# A minibinder against a FeoA-like domain

The target is the ferrous iron transporter FeoA-like domain-containing protein from Fusobacteriota.

Target sequence (possibly a single domain): MACPITFAESNKTLKIVKILGGDRAKSKLLDRGLRVGEYLSMSKGSCRGNIILKTKTSKYAVGFGLASKIIVDEV

Starting binder: SSAAEDAAFEARMREIEANQRGLRKEIEDLEAQIKADGNASEELKDELRENKAFFAMGIAMVKEMERKFAQ

Folding the sequences together gives this model.
């Protein structure tokens, strides 16, 4: 079932199925290569008020508000 | 539900609630930033409104998850 990534289990492989919010939010995520269809996981534990997202190639710190706009499904 | 299932659910809820607290803190920080800056941009105000909407949605999702688990 699709949910915001902030509601997904940590360290599970997830697929981005939708990005909510306006063009600014989408642009911020796209700059990191985070788009619909991308696979990622969320690390347990935070980096001082951020969520750590891991892709095949990179790790990114994303704020909780921006992360809440990433809708994912468990693969 | 088994004790293992209860423990797993509680651990997941703690992680979700920590994320919700992080979002609440971001909302509070945005409110303070906008209050302190008489010229706060419309983009910043939109971000605050969006984050508040997502926070409210998260409260509803937590309640639904708890309801389903109790079934």
């Amino acid at each position: 079932m699709a949910c915001p990534i902030t509601f997904a289990e940590s360290n599970k492989t997830l697929k981005i199925v939708k990005i909510l919010g306006g063009d600014r939010a989408k642009s911020k995520l796209l700059d990191r290569g985070l788009r619909v269809g991308e696979y990622l996981s969320m690390s347990k534990g935070s980096c001082r008020g951020n969520i750590i997202l891991k892709t095949k190639t990179s790790k990114y710190a994303v704020g909780f508000g921006l992360a809440s706009k990433i809708i994912v499904d468990e693969v | 539900s088994s004790a293992a299932e209860d423990a797993a659910f509680e651990a997941r809820m703690r992680e979700i609630e920590a994320n919700q607290r992080g979002l609440r803190k971001e909302i509070e920080d945005l409110e303070a930033q906008i209050k302190a800056d008489g010229n706060a941009s419309e983009e910043l105000k939109d971000e605050l409104r969006e984050n508040k909407a997502f926070f409210a949605m998260g409260i509803a999702m937590v309640k639904e998850m708890e309801r389903k688990f109790a079934q």

All structures and outcomes here are computed predictions, plausible but untested by experiment.

## Helix 2 near the target's Lys69 and Arg24

The first step is F54D, made on the starting design as the initial reference. The binder's Phe54 rests against the target's Leu20, Ser68 and Lys69. This variant is predicted to bind far more weakly than the reference. No reliable complex emerges, probably because a small, charged aspartate cannot cover the surface that the ring did.

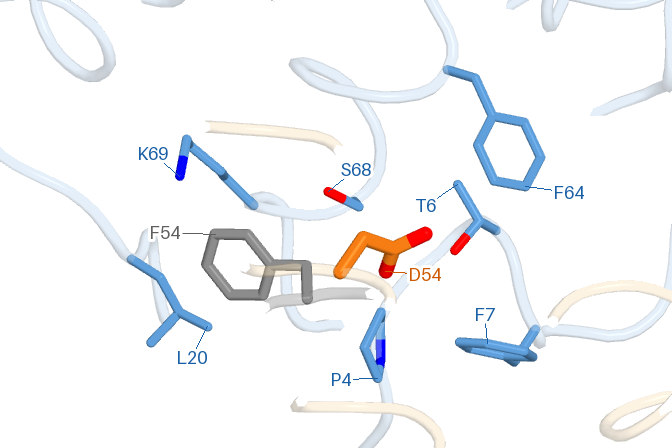
F54D, with the old side chain gray, the new one orange and target residues, including Leu20, Ser68 and Lys69, blue. Dashes in these pictures mark polar contacts in a single prediction; the text counts only contacts that most of the models share.

N51D changes a binder asparagine that only grazes the target's Gly65 and Lys69. Relative to the reference, predicted binding improves. Asp51 forms a salt bridge with Lys69, suggesting that the gain comes from adding a complementary charge with little change of shape. Elsewhere, binder Arg12 pairs with target Glu74, binder Glu47 pairs with target Arg24, and binder Glu50 settles against target Gly21. N51D joins the reference.

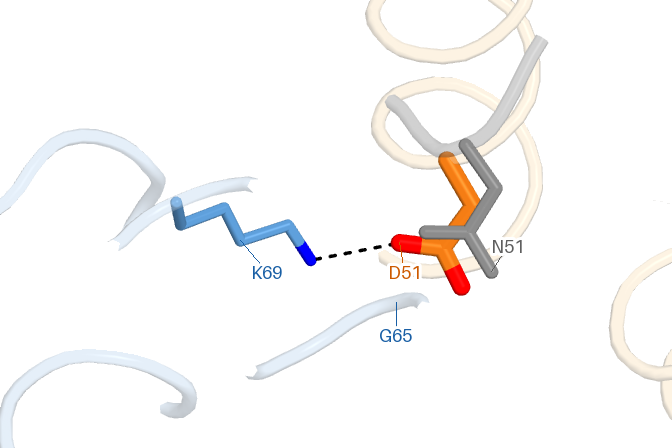
N51D beside the target's Gly65 and Lys69.

D51Q replaces that aspartate, the partner of target Lys69. With this swap, the target is expected to find the binder a far looser partner. The variant cannot be placed with confidence. Glutamine is neutral and longer, so it likely gives up the attraction and fits the space poorly. Asp51 stays.

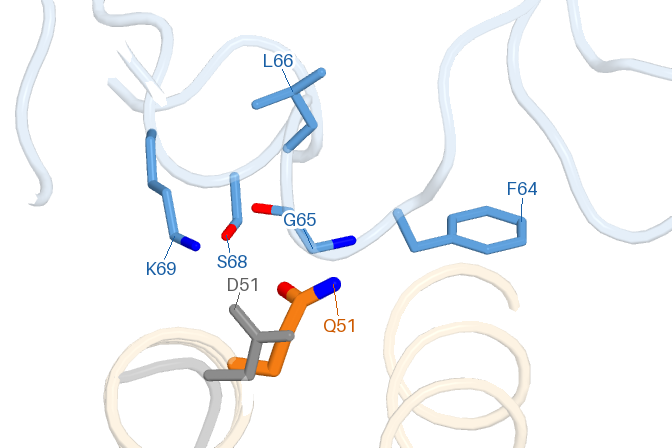
D51Q overlaid on the reference pose, near the target's Gly65, Ser68 and Lys69.

E43Q neutralizes the binder's Glu43, which makes a salt bridge with the target's Arg24. The resulting binder is predicted to bind far more weakly than the reference. With no dependable structure for the variant, the contacts do not explain why so conservative a swap costs so much.

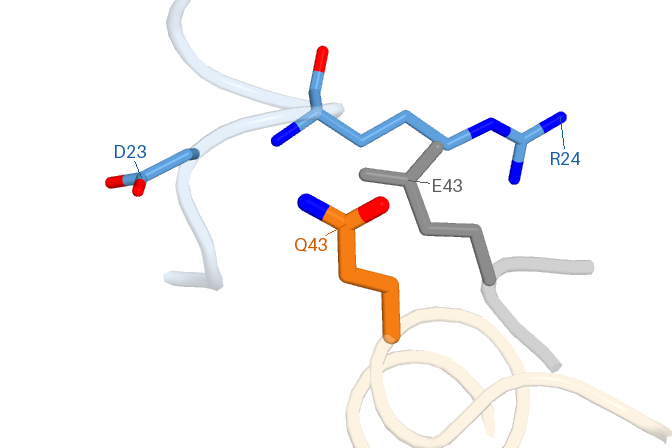
E43Q beside the target's Asp23 and Arg24.

## Helix 1, away from the target and at its Phe64

Q33R alters a binder glutamine that has no lasting contact with the target. Computed binding improves over the reference. Arg33 makes no lasting contact either, and the bridge from binder Arg12 to target Glu74 disappears, so the contacts leave the gain unexplained. Q33R is carried forward alongside N51D.

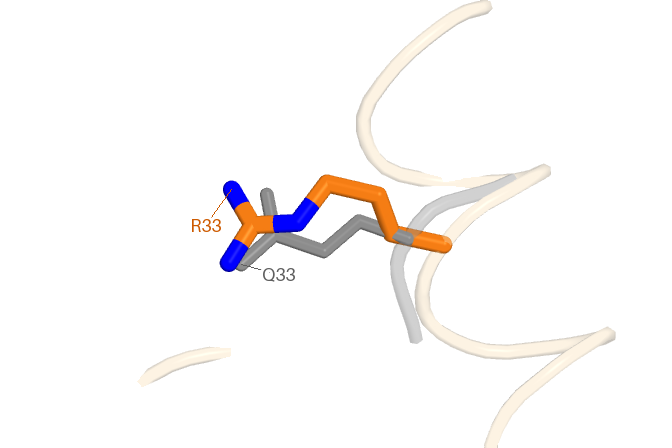
Q33R, with no target residue near enough to draw.

L23V shortens the binder's Leu23, which lies against the target's Phe64. In the prediction, this makes the binder a looser partner. Val23 still touches Phe64, but binder Phe54 leaves target Ser68. New contacts, from binder Gln20 to target Phe7 and from binder Glu47 to target Lys28, apparently fail to compensate. Valine may fill the space less well, and its branching near the backbone is less suited to a helix.

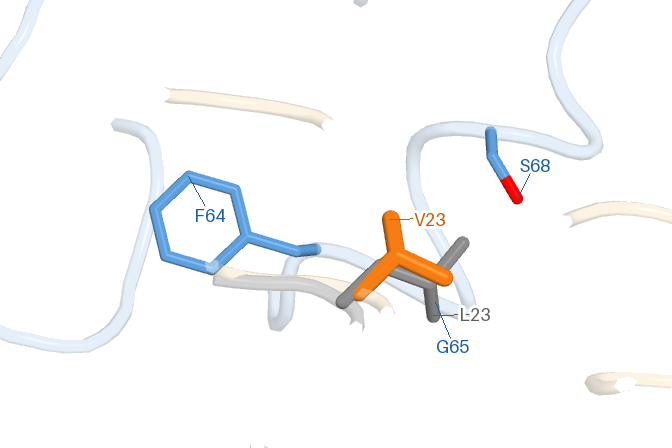
L23V facing the target's Phe64, Gly65 and Ser68.

L23W puts tryptophan in place of the same leucine on target Phe64. The modelled binder holds far more weakly than the reference. Trp23 spreads across the target's Phe64, Gly65 and Ser68, while binder Phe54 again loses Ser68. The contacts alone do not account for the drop, though the double ring may be too bulky to sit comfortably.

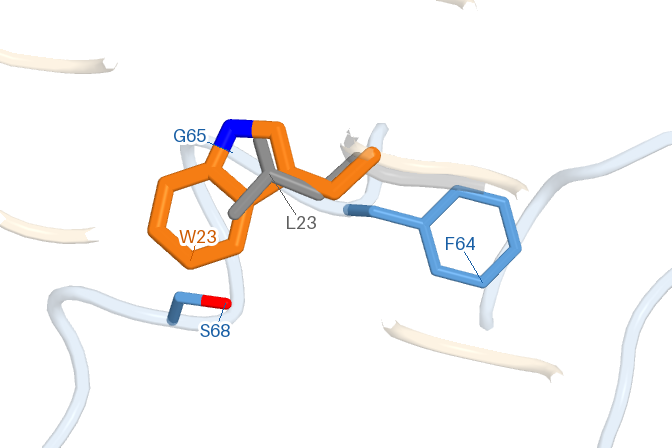
L23W with the target's Phe64, Gly65 and Ser68.

## Helix 2 at the target's glycine loop

E50K reverses the charge of the binder's Glu50. This glutamate touches the target's Gly21, hydrogen-bonds to the Gly22 backbone, and lies along Lys69 in a salt bridge. Against the reference, predicted binding deteriorates sharply. No trustworthy arrangement is found. Lysine would probably repel Lys69, and it cannot accept a hydrogen bond as glutamate does.

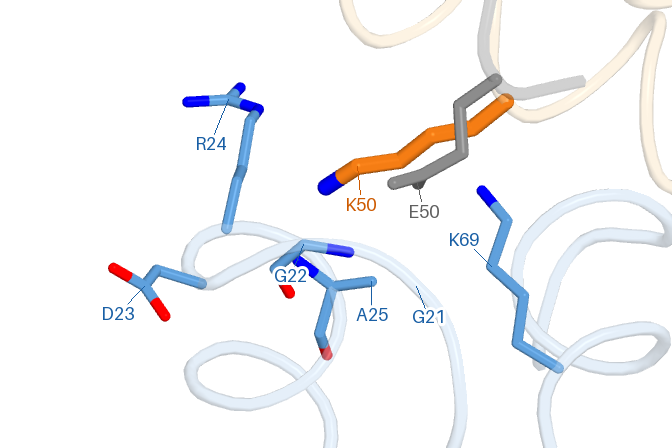
E50K overlaid on the reference pose, near the target's Gly21, Gly22, Arg24 and Lys69.

## Both helices around the target's Phe7 and Ser10

I16V trims a carbon from the binder's Ile16, a helix 1 residue that leans on the target's Phe7. If this swap is built in, the target is predicted to find a much looser partner. The binder has no well-defined placement, which suggests that the contact with Phe7 depends on isoleucine's full reach.

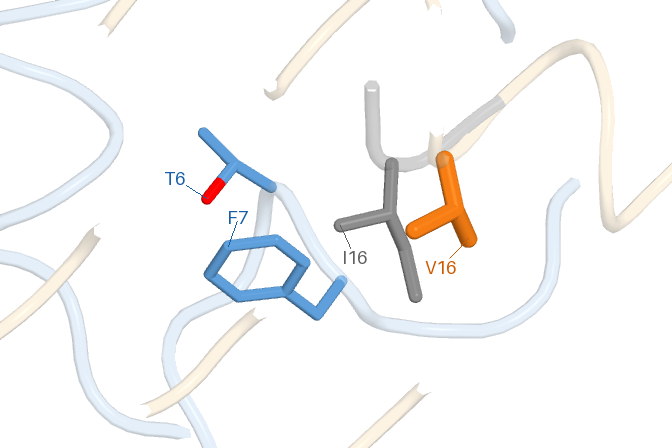
I16V beside the target's Thr6 and Phe7.

M61H replaces the binder's Met61, which reaches from helix 2 to the target's Pro4 and Phe7. This design is computed to bind far more weakly than the reference. Its position on the target is uncertain. A rigid, polar histidine is likely a poor substitute for a flexible, nonpolar chain on this hydrophobic patch.

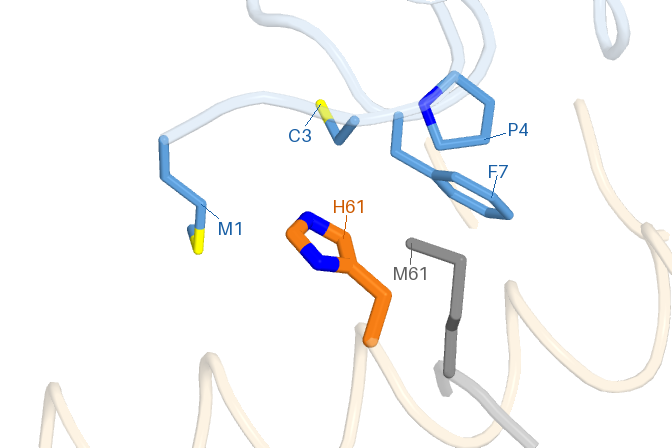
M61H near the target's Cys3, Pro4 and Phe7.

I16R returns to the binder isoleucine on target Phe7. Relative to the reference, modelled binding falls steeply. Again there is no credible complex. Arginine has ample length, but it would presumably bring a charge into a nonpolar contact.

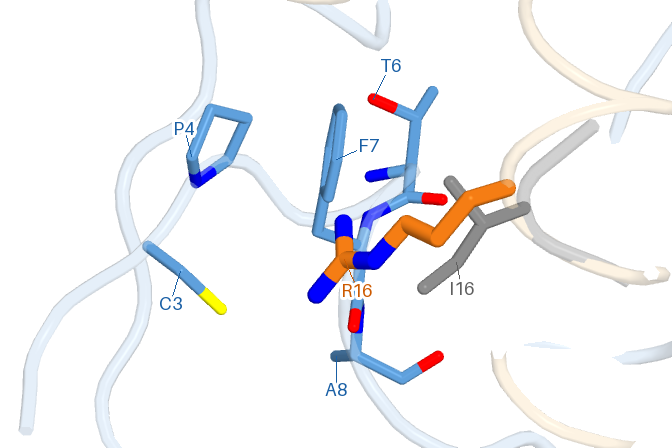
I16R overlaid on the reference pose, near the target's Pro4, Thr6 and Phe7.

E15K flips the charge of the binder's Glu15, on helix 1, which hydrogen-bonds to the target's Ser10. The target is expected to find this binder a far looser partner. The prediction settles on no clear binding mode. Lysine may lose the hydrogen bond and repel target Lys44, which pairs with Glu15 in the starting design.

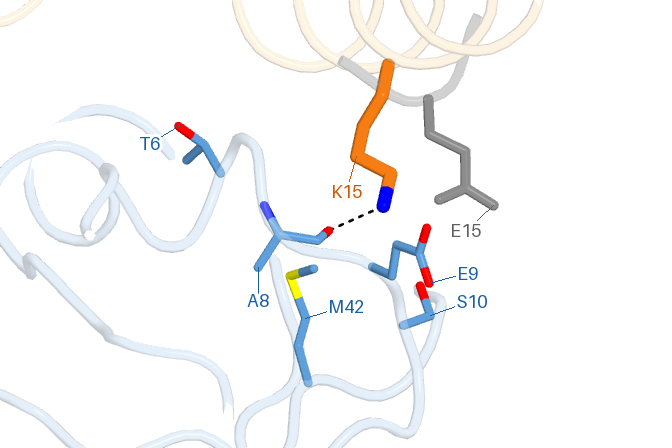
E15K near the target's Glu9, Ser10 and Met42.

## Packing at the target's Phe64 and Pro4

The reference still carries only Q33R/N51D, and L23F exchanges its leucine on target Phe64 for phenylalanine. This binder is predicted to bind more strongly than the reference. Phe23 covers the target's Phe64, Gly65 and Ser68, and binder Glu47 gains a salt bridge to target Lys28. Binder Asn19 no longer packs against target Thr6, nor binder Phe54 against target Ser68. Tryptophan reaches the same residues as Phe23, so the advantage probably lies in how well a single ring fits. L23F is kept.

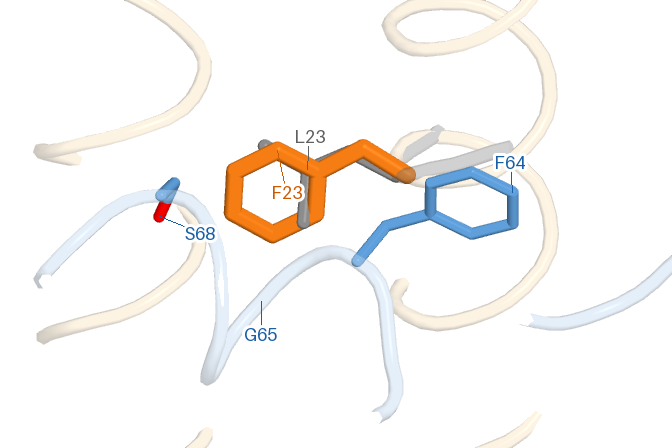
L23F against the target's Phe64, Gly65 and Ser68.

M61V shortens the binder methionine that spans target Pro4 and Phe7. Compared with the new reference, predicted binding deteriorates. Val61 retains Phe7 but misses Pro4. Taken with M61H, this suggests that the position needs both nonpolar character and reach.

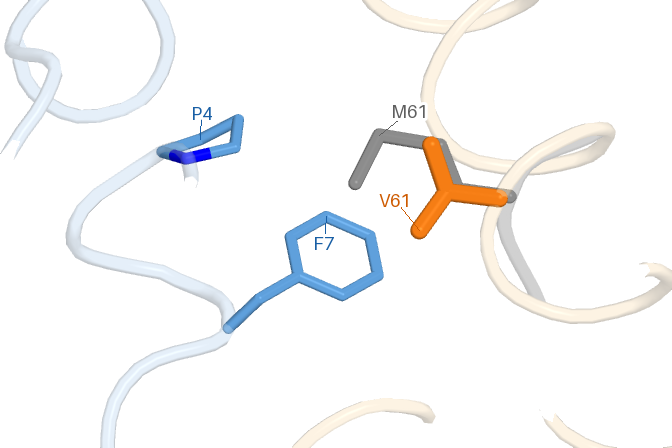
M61V beside the target's Pro4 and Phe7.

## Helix 2 along the target's basic patch

D51S removes the binder carboxylate paired with target Lys69. With serine here, the binder is modelled as a looser partner. Ser51 makes no persistent contact, binder Glu47 loses target Lys28, and binder Glu50 leaves target Gly21, although binder Phe54 regains target Ser68. Asparagine, glutamine and serine all trail aspartate, which points to the negative charge as the useful feature.

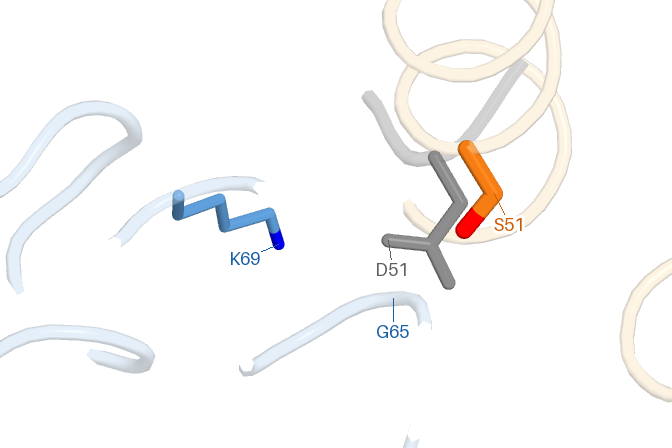
D51S beside the target's Gly65 and Lys69.

F54D is now made on a reference whose Phe54 touches the target's Leu20, Gly21 and Lys69. The variant is predicted to bind more weakly than the reference. This time a complex is defined, with Asp54 bridging to Lys69, but binder Glu50 loses its hold on target Gly21 and Gly22. The added charge pair apparently cannot replace the ring's packing. The swaps kept since the first step may soften the penalty, though none can be singled out.

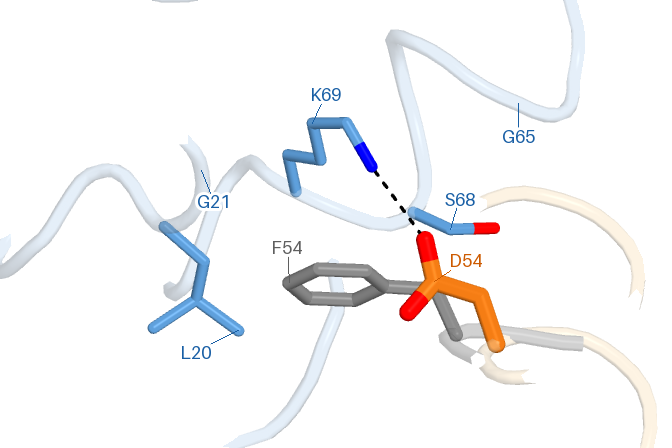
F54D among the target's Leu20, Gly21, Ser68 and Lys69.

E43N puts a short amide in place of the binder glutamate that bridges to target Arg24. Relative to the reference, predicted binding stays about the same. Asn43 rests against Arg24 without a salt bridge, so the charge seems dispensable in this design. Charge loss alone is therefore a doubtful explanation for E43Q, which was made on an earlier reference. Glu43 is retained.

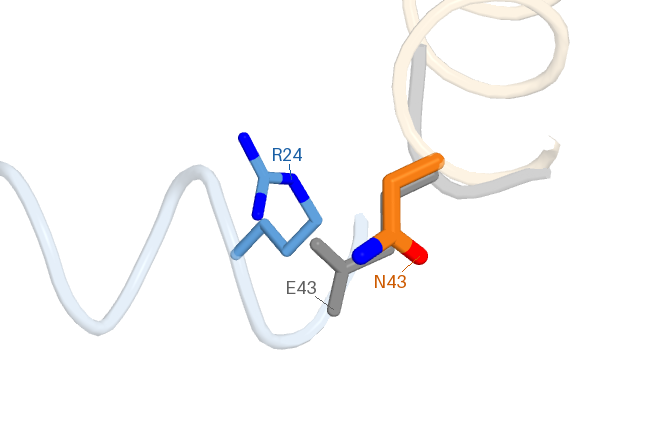
E43N beside the target's Arg24.

## The whole interface

The best design carries L23F/Q33R/N51D and is predicted to bind far more strongly than the start.

Final binder: SSAAEDAAFEARMREIEANQRGFRKEIEDLEARIKADGNASEELKDELREDKAFFAMGIAMVKEMERKFAQ

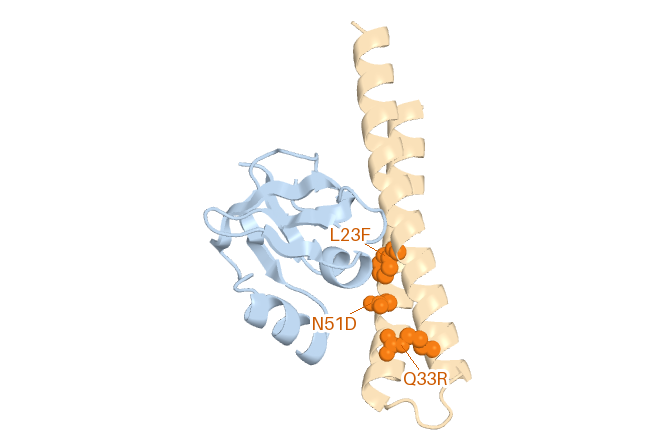
The final complex, with the target pale blue, the binder pale orange and the L23F/Q33R/N51D side chains as orange spheres.

The predictions favor well-sized hydrophobic side chains. Around the target's Phe7 and Pro4, these are binder Ile16 and Met61, with Val62 and Met65 alongside. Phenylalanine is preferred at binder position 23, over target Phe64, and at position 54, over target Leu20 and Lys69.

They also favor acidic binder residues at positions 50 and 51, facing target Lys69, and at position 15, near target Lys44. Position 43 accepts glutamate or asparagine, although glutamine fares badly, and Arg33 helps for no visible reason. Binder Glu47 pairs with target Arg24 and Lys28, while binder Arg12, Asn19 and Glu26 hydrogen-bond to the target's backbone, but no step tests these residues.

On this computed evidence, the changes to avoid in the binder are lysine at 15 or 50, a neutral residue at 51, shorter or polar side chains at 16 and 61, aspartate at 54, and valine or tryptophan at 23.